Our target is an anti-sigma factor from Bacteroides: MCQNNKDISHLIAQRILEVPLSEEDNRRLDEWLRASEENRNLYEQIRSKQLARLILRLQHEDYGEKMADRFSRQVFGRQRRIRLLRWGSVAAMFVLLFSLSFYFWGEHEQQQIFPGKGGAVLTLADGRQFDIADVDRQVVDELVTSVSLDIKSDTVPYNTLTVEAGQEYVFRLPDSTQVWINSESELRFPVTFTKGEERKVYLKGEAFFDVTKDRRHPFVVSLDEGAIRVYGTRFNVSSYAGEPLSAVLVEGNVGFQPSEGEEVRLHPSERLEYDAASGEVAVHPVDVSQYVAWVNHQFVFHGETLEEIMTTLSRWYDFTPVFTSDAVRHVRLSGRLYRYDDIRILLDSYEKTSGLKFKLQGKRIIISE

We start from this 75-residue minibinder: SRAARIRALLATIFRQQGIITEAEIELARVRRRFREIGEDNVSDNDRMYESVIESIISISKRIRDTAIFQLKNVN

Predicted starting complex, target first:
């Protein structure tokens, strides 16, 4: 088994380098590929690696000819003594080989694009701020309850959770409602929910709510675009600036009251989209798993535009996408990525299937045809 | 012509050297990862990839060295 794998690795290398194989060796490689799906998957995985693509570029671009022409013009333009030319040519070749090594070494620097991690900043109603990324839940609960109610005020004090780019956080409200808060999001919530009144919170960005059932006290998510009202419901809300509102109902009942217009009700497995600029409302059945995948640490894309995909990824991987044309922005792609995996897993798949190029430089991803 | 043959041999040398450099960088990355996860935890698929990279380097060096030898013997 191990010896057979070493023979096959040499044949795979020859195929990648486009070195002709004998008829016997071609047959051996083809037999290995037919022997199992695992072998075929491994072969394709190896050919999809960045090294294999770079080798293909070097084989099919004029790089070698261009460098040979430059070198030849220097040598031919100098009609020196043959002996000096021979030693000069050897020295020049070593200098060129070192220069090529240095040039290729430099091109392998330096992406700084990594998965996000858990974290949030808690701002108490009195203005104190705490980074709670690594703080025990009991301490967070003590901090939240430390704010004194001002008897002179008619209003309950509100705390704020801020989840930045590259962060996510899970929080439990005073009624035991659980909220998952995605990157670039903000949740404002009261120190306590007052008996006889609605359970009101304010959201910017994206959150998933698992609301404690209480028919006597509606749970209200206040948004810039309007309000979502539930009594004991599991649902996702996405309300990022410059994007349409999205609400997806998993279980229970949802009413959405836009700032202007009539209330819209959702049934389980329906998605609401609302564009505040146009007033347009759309409700469609959807695969709920796509829109709540992030709670389960996954990205799932099913025909979104590349612009939408990269915007979503950029919030978690904390990068700036750069599109070289509008045509690139509108390419539609599908895929899955575990949120804690290297982004290159998805991007490499997109390069193979779409012909697009993704170049990672620092905190930028440059996307071209 | 002699000049055309010299240019073809130089093109081969430059191309193969580029491949060798990139493959050696990738091999170093792969081997660093193996040390980080522990040699006993490395999958058979990862070992196959390592072997493919090693073979790429070996084959490319052979092609380059043959082209260098042929270049030295061009009149």
């Amino acid at each position: 088994m191990c010896q057979n794998n070493k023979d096959i690795s040499h044949l795979i290398a020859q195929r990648i380098l486009e070195v002709p194989l004998s008829e016997e060796d071609n047959r051996r490689l083809d037999e290995w590929l037919r022997a199992s799906e695992e072998n075929r998957n491994l072969y394709e995985q190896i050919r999809s690696k960045q090294l294999a693509r770079l080798i293909l570029r070097l084989q099919h671009e004029d790089y070698g000819e261009k460098m040979a022409d430059r070198f030849s013009r220097q040598v031919f333009g100098r009609q020196r003594r043959i002996r000096l030319l021979r030693w000069g040519s050897v020295a020049a070749m070593f200098v060129l080989l070192f220069s090529l090594s240095f040039y290729f070494w430099g091109e392998h620097e330096q992406q700084q694009i990594f998965p996000g991690k858990g974290g949030a900043v808690l701002t108490l109603a009195d203005g104190r701020q705490f980074d709670i990324a690594d703080v025990d839940r009991q301490v967070v609960d003590e901090l939240v309850t430390s704010v004194s109610l001002d008897i002179k005020s008619d209003t309950v004090p509100y705390n704020t959770l801020t989840v930045e780019a590259g962060q996510e956080y899970v929080f439990r409200l005073p009624d035991s409602t659980q909220v998952w808060i995605n990157s670039e999001s903000e949740l404002r919530f009261p120190v306590t929910f007052t008996k006889g009144e609605e359970r009101k919170v304010y959201l910017k960005g994206e959150a998933f709510f698992d609301v404690t059932k209480d028919r006597r006290h509606p749970f209200v998510v206040s948004l810039d675009e309007g309000a979502i009202r539930v009594y004991g419901t599991r649902f996702n809300v996405s309300s990022y600036a410059g994007e349409p509102l999205s609400a997806v109902l998993v279980e229970g009942n949802v009413g959405f009251q836009p700032s202007e217009g009539e209330e819209v009700r959702l049934h389980p497995s329906e998605r609401l989209e609302y564009d505040a600029a146009s007033g347009e409302v759309a409700v469609h059945p959807v695969d709920v798993s796509q829109y709540v995948a992030w709670v389960n640490h996954q990205f799932v894309f099913h025909g979104e535009t590349l612009e939408e995909i990269m915007t979503t990824l950029s919030r978690w991987y904390d990068f700036t996408p750069v599109f070289t044309s509008d045509a690139v922005r509108h390419v539609r792609l599908s895929g899955r990525l575990y949120r804690y995996d290297d982004i290159r897993i998805l991007l490499d798949s997109y390069e193979k299937t779409s012909g697009l190029k993704f170049k990672l430089q620092g905190k930028r991803i440059i996307i071209s045809e | 012509s002699r000049a055309a043959r010299i240019r073809a041999l130089l093109a081969t040398i430059f191309r193969q050297q580029g491949i060798i450099t990139e493959a050696e960088i990738e091999l170093a990355r792969v081997r660093r990862r193996f040390r980080e996860i522990g040699e006993d935890n490395v999958s058979d698929n990862d070992r196959m990839y390592e072997s493919v990279i090693e073979s790429i380097i070996s084959i490319s060096k052979r092609i380059r060295d043959t082209a260098i030898f042929q270049l030295k013997n061009v009149n």

The site is largely helical, and the binder meets it with two helices of its own. Along the first, binder L10 and F14 rest against target A68 and F71, while binder R7 and R15 form salt bridges with target D69 and E65. Along the second, binder M48, V52, I56 and I59 cover a mostly hydrophobic surface that includes target I12, A13, L17 and I46. All the structures and outcomes we discuss are computed, with no experiment behind them. Each trial alters the best design so far, which we call the template.

The first trial, F14→Y/I25→T/N45→D/S60→G, ranks worse than the starting design. Binder Y14 keeps target M67 and A68 but trades F71 and L96 for F94, and binder T25 lets go of target H108. A hydroxyl may be unwelcome in the oily surroundings of position 14, though we cannot separate the changes.

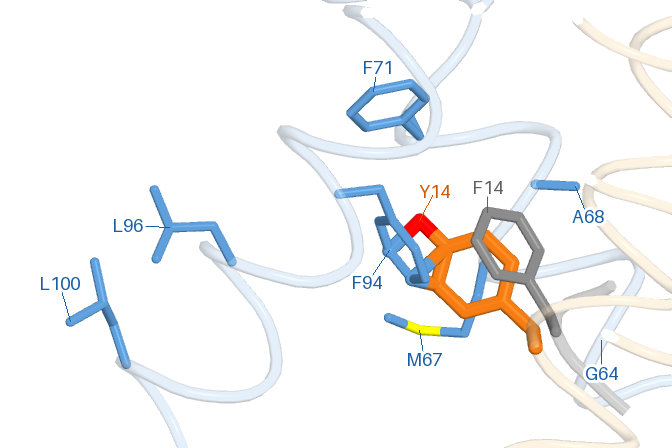
F14→Y is shown near target M67, A68, F71 and F94, with the old side chain gray, the new one orange and the target's residues blue. Here and below, any dashes link polar atoms that lie close in one sampled model; a bond that most other predictions lack is treated as absent in the text.

With L10→Y/S55→A, predicted binding is essentially unchanged, and we keep the template. Tyrosine meets the same target residues as leucine, A68 and F71, so the ring finds no new partner. Binder A55 settles against target H10, which the serine only grazed, while binder I25 loses target H108.

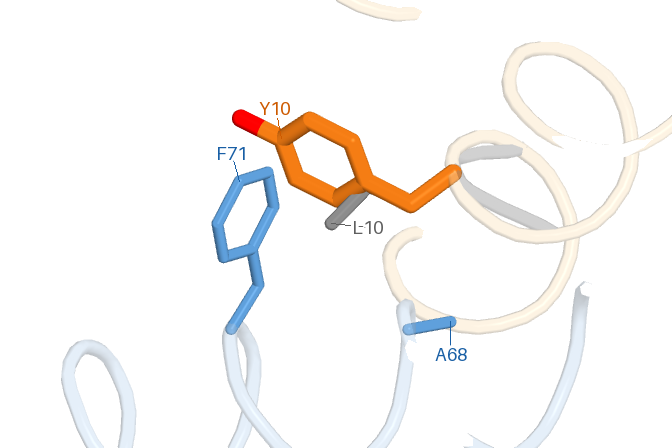
L10→Y is shown beside target A68 and F71, with the old binder laid onto the new pose.

Next, F14→L/N45→S/M48→E/V52→R comes out far behind in the prediction. The variant cannot be placed reliably, so we reason from the old contacts. Binder M48 lay against target I8 and L42, and binder V52 against target I12 and I46. Burying charges among such hydrocarbons is costly, which plausibly contributes.

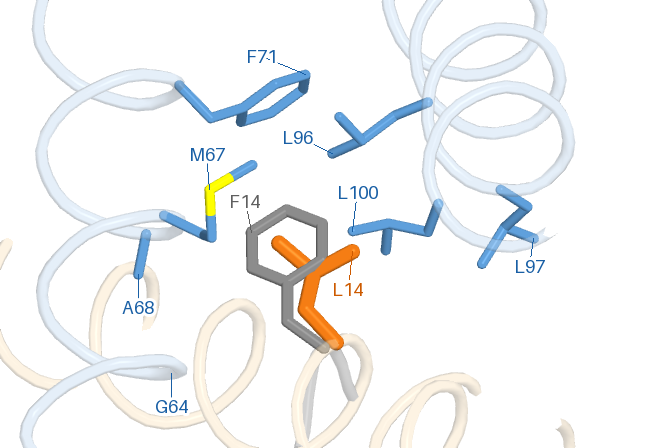
F14→L is overlaid on the earlier pose, near target M67, A68, F71 and L96.

The variant E22→Y/R33→E/E39→F/M48→F is expected to be a stronger binder. In a shifted pose, F48 on the second helix keeps the methionine's partners and adds target I12, W32 and I46. Y22 on the first helix keeps target L54 and adds L58. Binder positions 33 and 39 make no lasting contact, so fuller hydrophobic packing at 22 and 48 is the likeliest explanation, although neither is tested alone. All four changes enter the template.

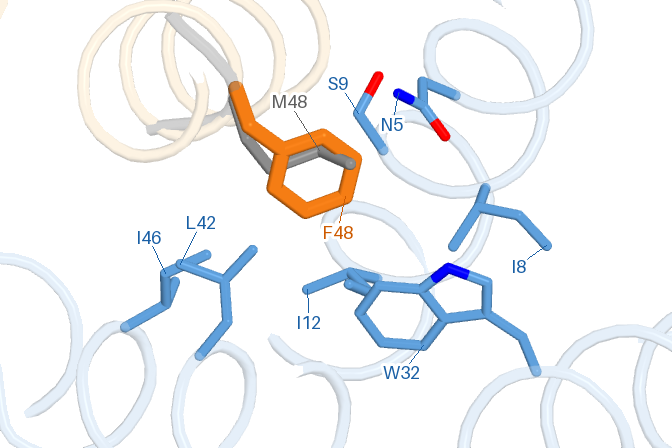
M48→F is shown among target I8, I12, W32, L42 and I46, with the old binder laid onto the new pose.

For R15→M/G18→E/I53→R/I59→K, predicted affinity falls sharply, and no trustworthy complex emerges. In the template, binder I53 touches target L51, binder I59 touches target A13 and L17, and binder G18 just reaches target L58. Each now brings a charge toward a leucine, probably a poor match.

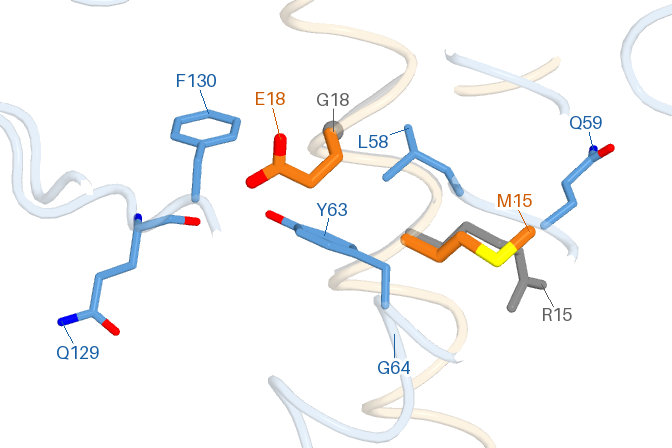
R15→M/G18→E is overlaid on the earlier pose, near target L58, Q59 and Y63.

Trying L10→T/A11→L/F48→I/Y49→I gives a design that ranks far worse. The binder moves, and its positions 10 and 11 leave the target, along with the salt bridge from binder R7 to target D69. Binder I48 retains only target N5 and L42 from the phenylalanine's pocket. Both helices lose ground, and a new hydrogen bond from binder N45 to target E38 evidently cannot compensate.

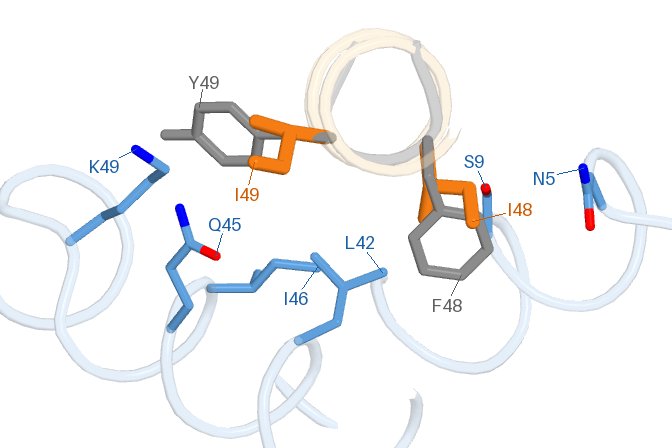
F48→I/Y49→I is shown near target N5, L42, I46 and K49, with the old binder laid onto the new pose.

With E24→Q/R64→M, predicted binding is improved. Neither position, one on each binder helix, holds a contact with the target before or after. Binder Q17 does gain target R128, but the contacts do not explain how removing these charges helps. Both changes are carried into the template.

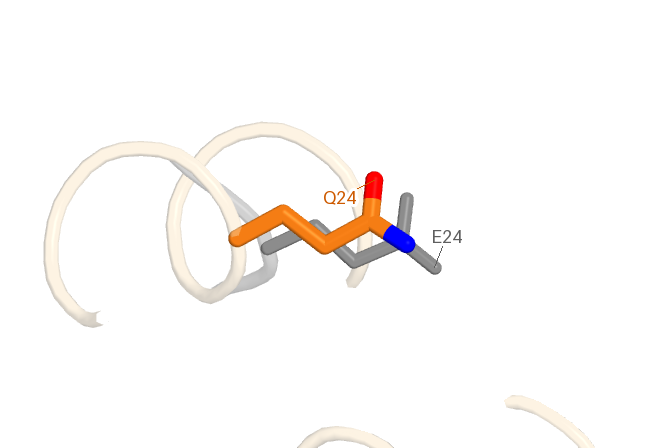
E24→Q is shown with no target residue close enough to draw.

Now A3→E/A11→V/Y22→V/N45→D ranks far worse, leaving no dependable pose to inspect. In the template, binder Y22 spans target L54, L58, V139 and L143, and valine is probably too short to do that. The branched valine at binder position 11 might also crowd target G64 and E65.

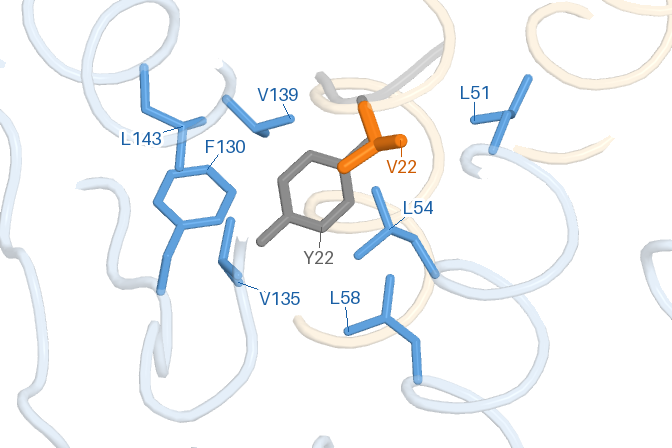
Y22→V is overlaid on the earlier pose, near target L54, L58, V139 and L143.

The pair Y22→F/F48→W is expected to give a much weaker binder. Binder F22 exchanges target V139 for F130. Binder W48, despite its size, loses target I12 and I46, and binder R7 loses its salt bridge. Staying aromatic is apparently not enough: the ring's shape at 48, the hydroxyl at 22, or both may matter.

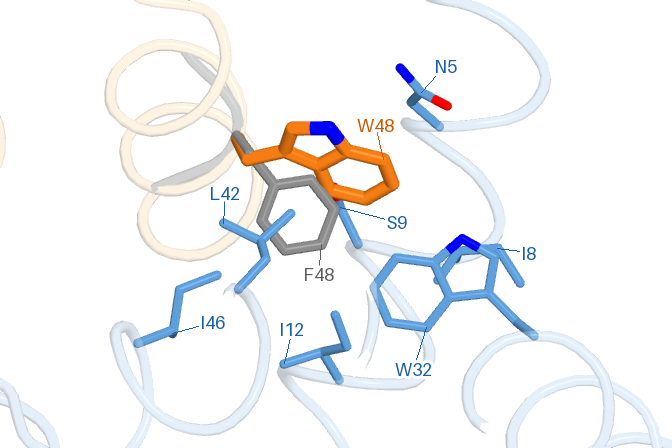
F48→W is shown among target I12, W32, L42 and I46, with the old binder laid onto the new pose.

Under L10→M/A11→I/I25→M/F48→A, predicted binding is greatly reduced. The binder repositions, though M10 and I11 keep their predecessors' partners. Binder A48 reaches only target L42, and binder M25 gives up target E142 and L143. Emptying the pocket around 48 is a likely part of the loss.

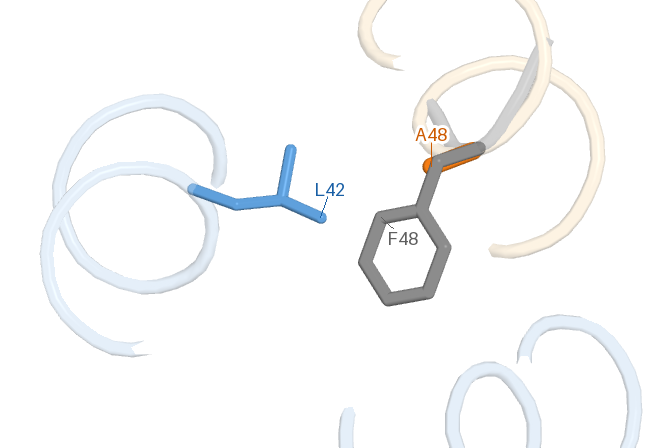
F48→A is shown beside target L42, with the old binder laid onto the new pose.

A11→T/F14→W comes out behind in the prediction. Binder T11 still meets target G64 and E65, but W14 leaves target A68 and F71 and lies against G64 and M67. As the binder moves, its L10 loses target F71 and its R15 loses the salt bridge to target E65. The added bulk may be levering the first helix out of position.

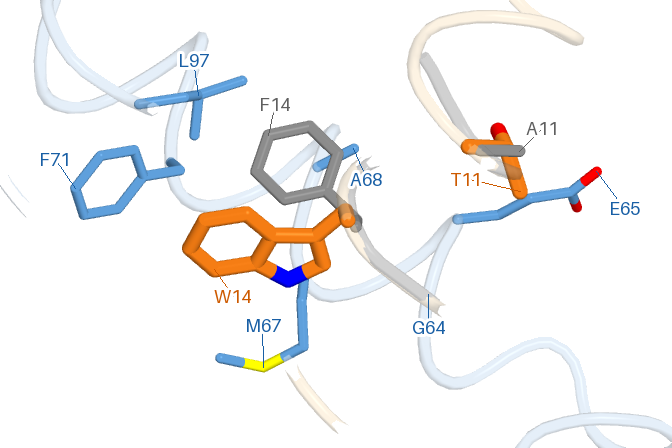
A11→T/F14→W is shown near target G64, E65, M67 and F71, with the old binder laid onto the new pose.

When we make R7→Y/T21→W/Y22→Q/E26→F, predicted affinity falls steeply. In an altered pose, binder Y7 swaps the salt bridge to target D69 for a hydrogen bond to target S72. Binder W21 loses the threonine's hydrogen bond to target R128, and Q22 merely brushes the target's leucines. Binder F26 adds target Q50 and L54, seemingly too little to offset these losses.

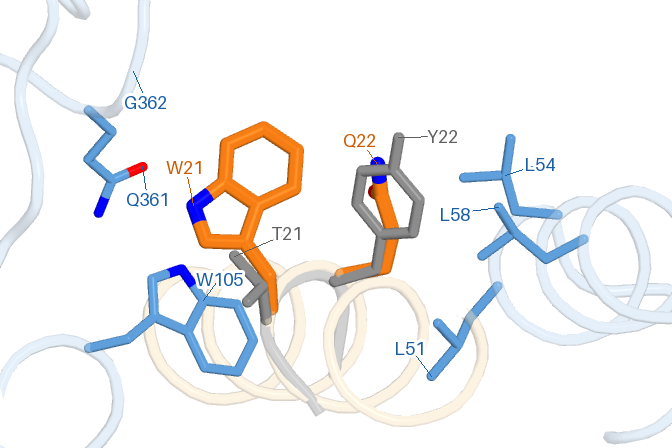
T21→W/Y22→Q is shown near target L51, L54 and L58, with the old binder laid onto the new pose.

The combination A11→G/F14→N/Y22→F/I59→A ranks far worse. The binder shifts, its N14 abandons target M67, A68 and F71, and its F22 keeps only target L54 and L58. Binder G11 and A59 hardly reach the target. Every side chain has shrunk, and the lost hydrophobic surface probably loosens both helices.

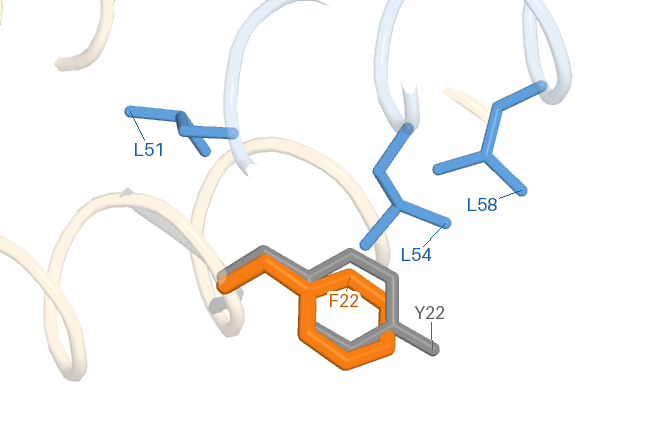
Y22→F is shown beside target L51, L54 and L58, with the old binder laid onto the new pose.

With R7→A/L10→G/I56→K/S60→N, predicted binding is sharply reduced, and the binder's placement is uncertain. The template's I56 sits among target A13, I16, L17 and I55, an unpromising home for a lysine. Alanine at binder position 7 cannot form a salt bridge, and glycine at 10 removes a hydrophobic side chain and tends to weaken helices. Any of these could contribute.

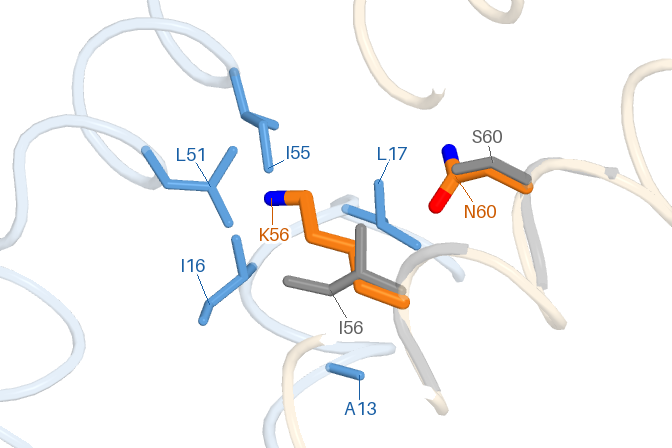
I56→K/S60→N is overlaid on the earlier pose, near target A13, I16, L17 and I55.

A11→M/R15→L comes out far behind the template in the prediction. Binder M11 still touches target G64 and E65, and L15 still touches target L58 and Q59. Leucine, however, cannot make the arginine's salt bridge to E65 or its hydrogen bond to the L58 backbone. That loss, or the bulk at 11, seems to outweigh gains such as a hydrogen bond from binder Y22 to target R128.

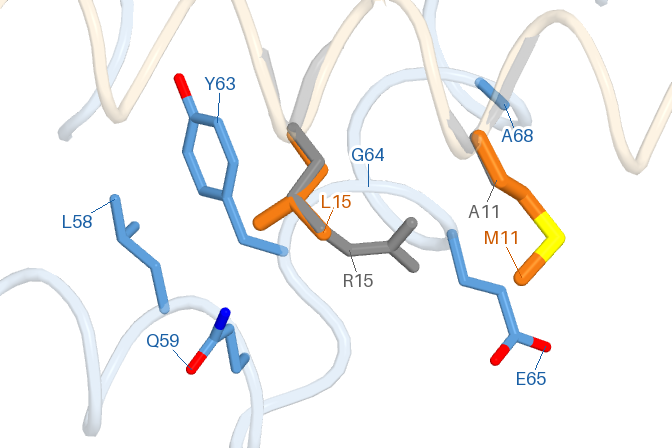
A11→M/R15→L is shown near target L58, Q59, G64 and E65, with the old binder laid onto the new pose.

The best design overall carries E22→Y/E24→Q/R33→E/E39→F/M48→F/R64→M. It ranks better than the start, and its interface is predicted with confidence.

Its sequence is: SRAARIRALLATIFRQQGIITYAQIELARVRREFREIGFDNVSDNDRFYESVIESIISISKRIMDTAIFQLKNVN

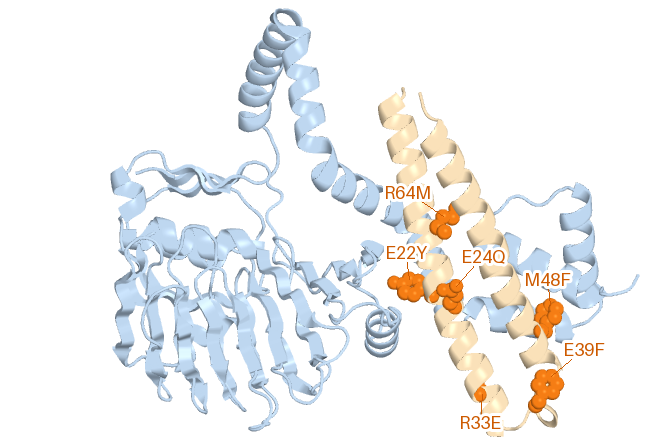
The whole final complex is shown with the target pale blue, the binder pale orange and the side chains that differ from the start as orange spheres.

So what does this target want? Changes always come in groups here, so the lessons for single positions are inferences. On the binder's second helix, the predictions favor a hydrophobic face of V52, I53, I56 and I59, with phenylalanine at 48 reaching target I12, W32 and I46. On the first helix, they favor phenylalanine at 14 against target F71, a small alanine at 11, and tyrosine at 22 across target L54 and L58, while position 10 appears to accept leucine or tyrosine. They also favor arginines at binder positions 7 and 15, paired with target D69 and E65. They argue against putting charges on the hydrophobic face, adding bulk at 11, giving up those salt bridges, and replacing the rings at 14, 22 and 48, even with other aromatics.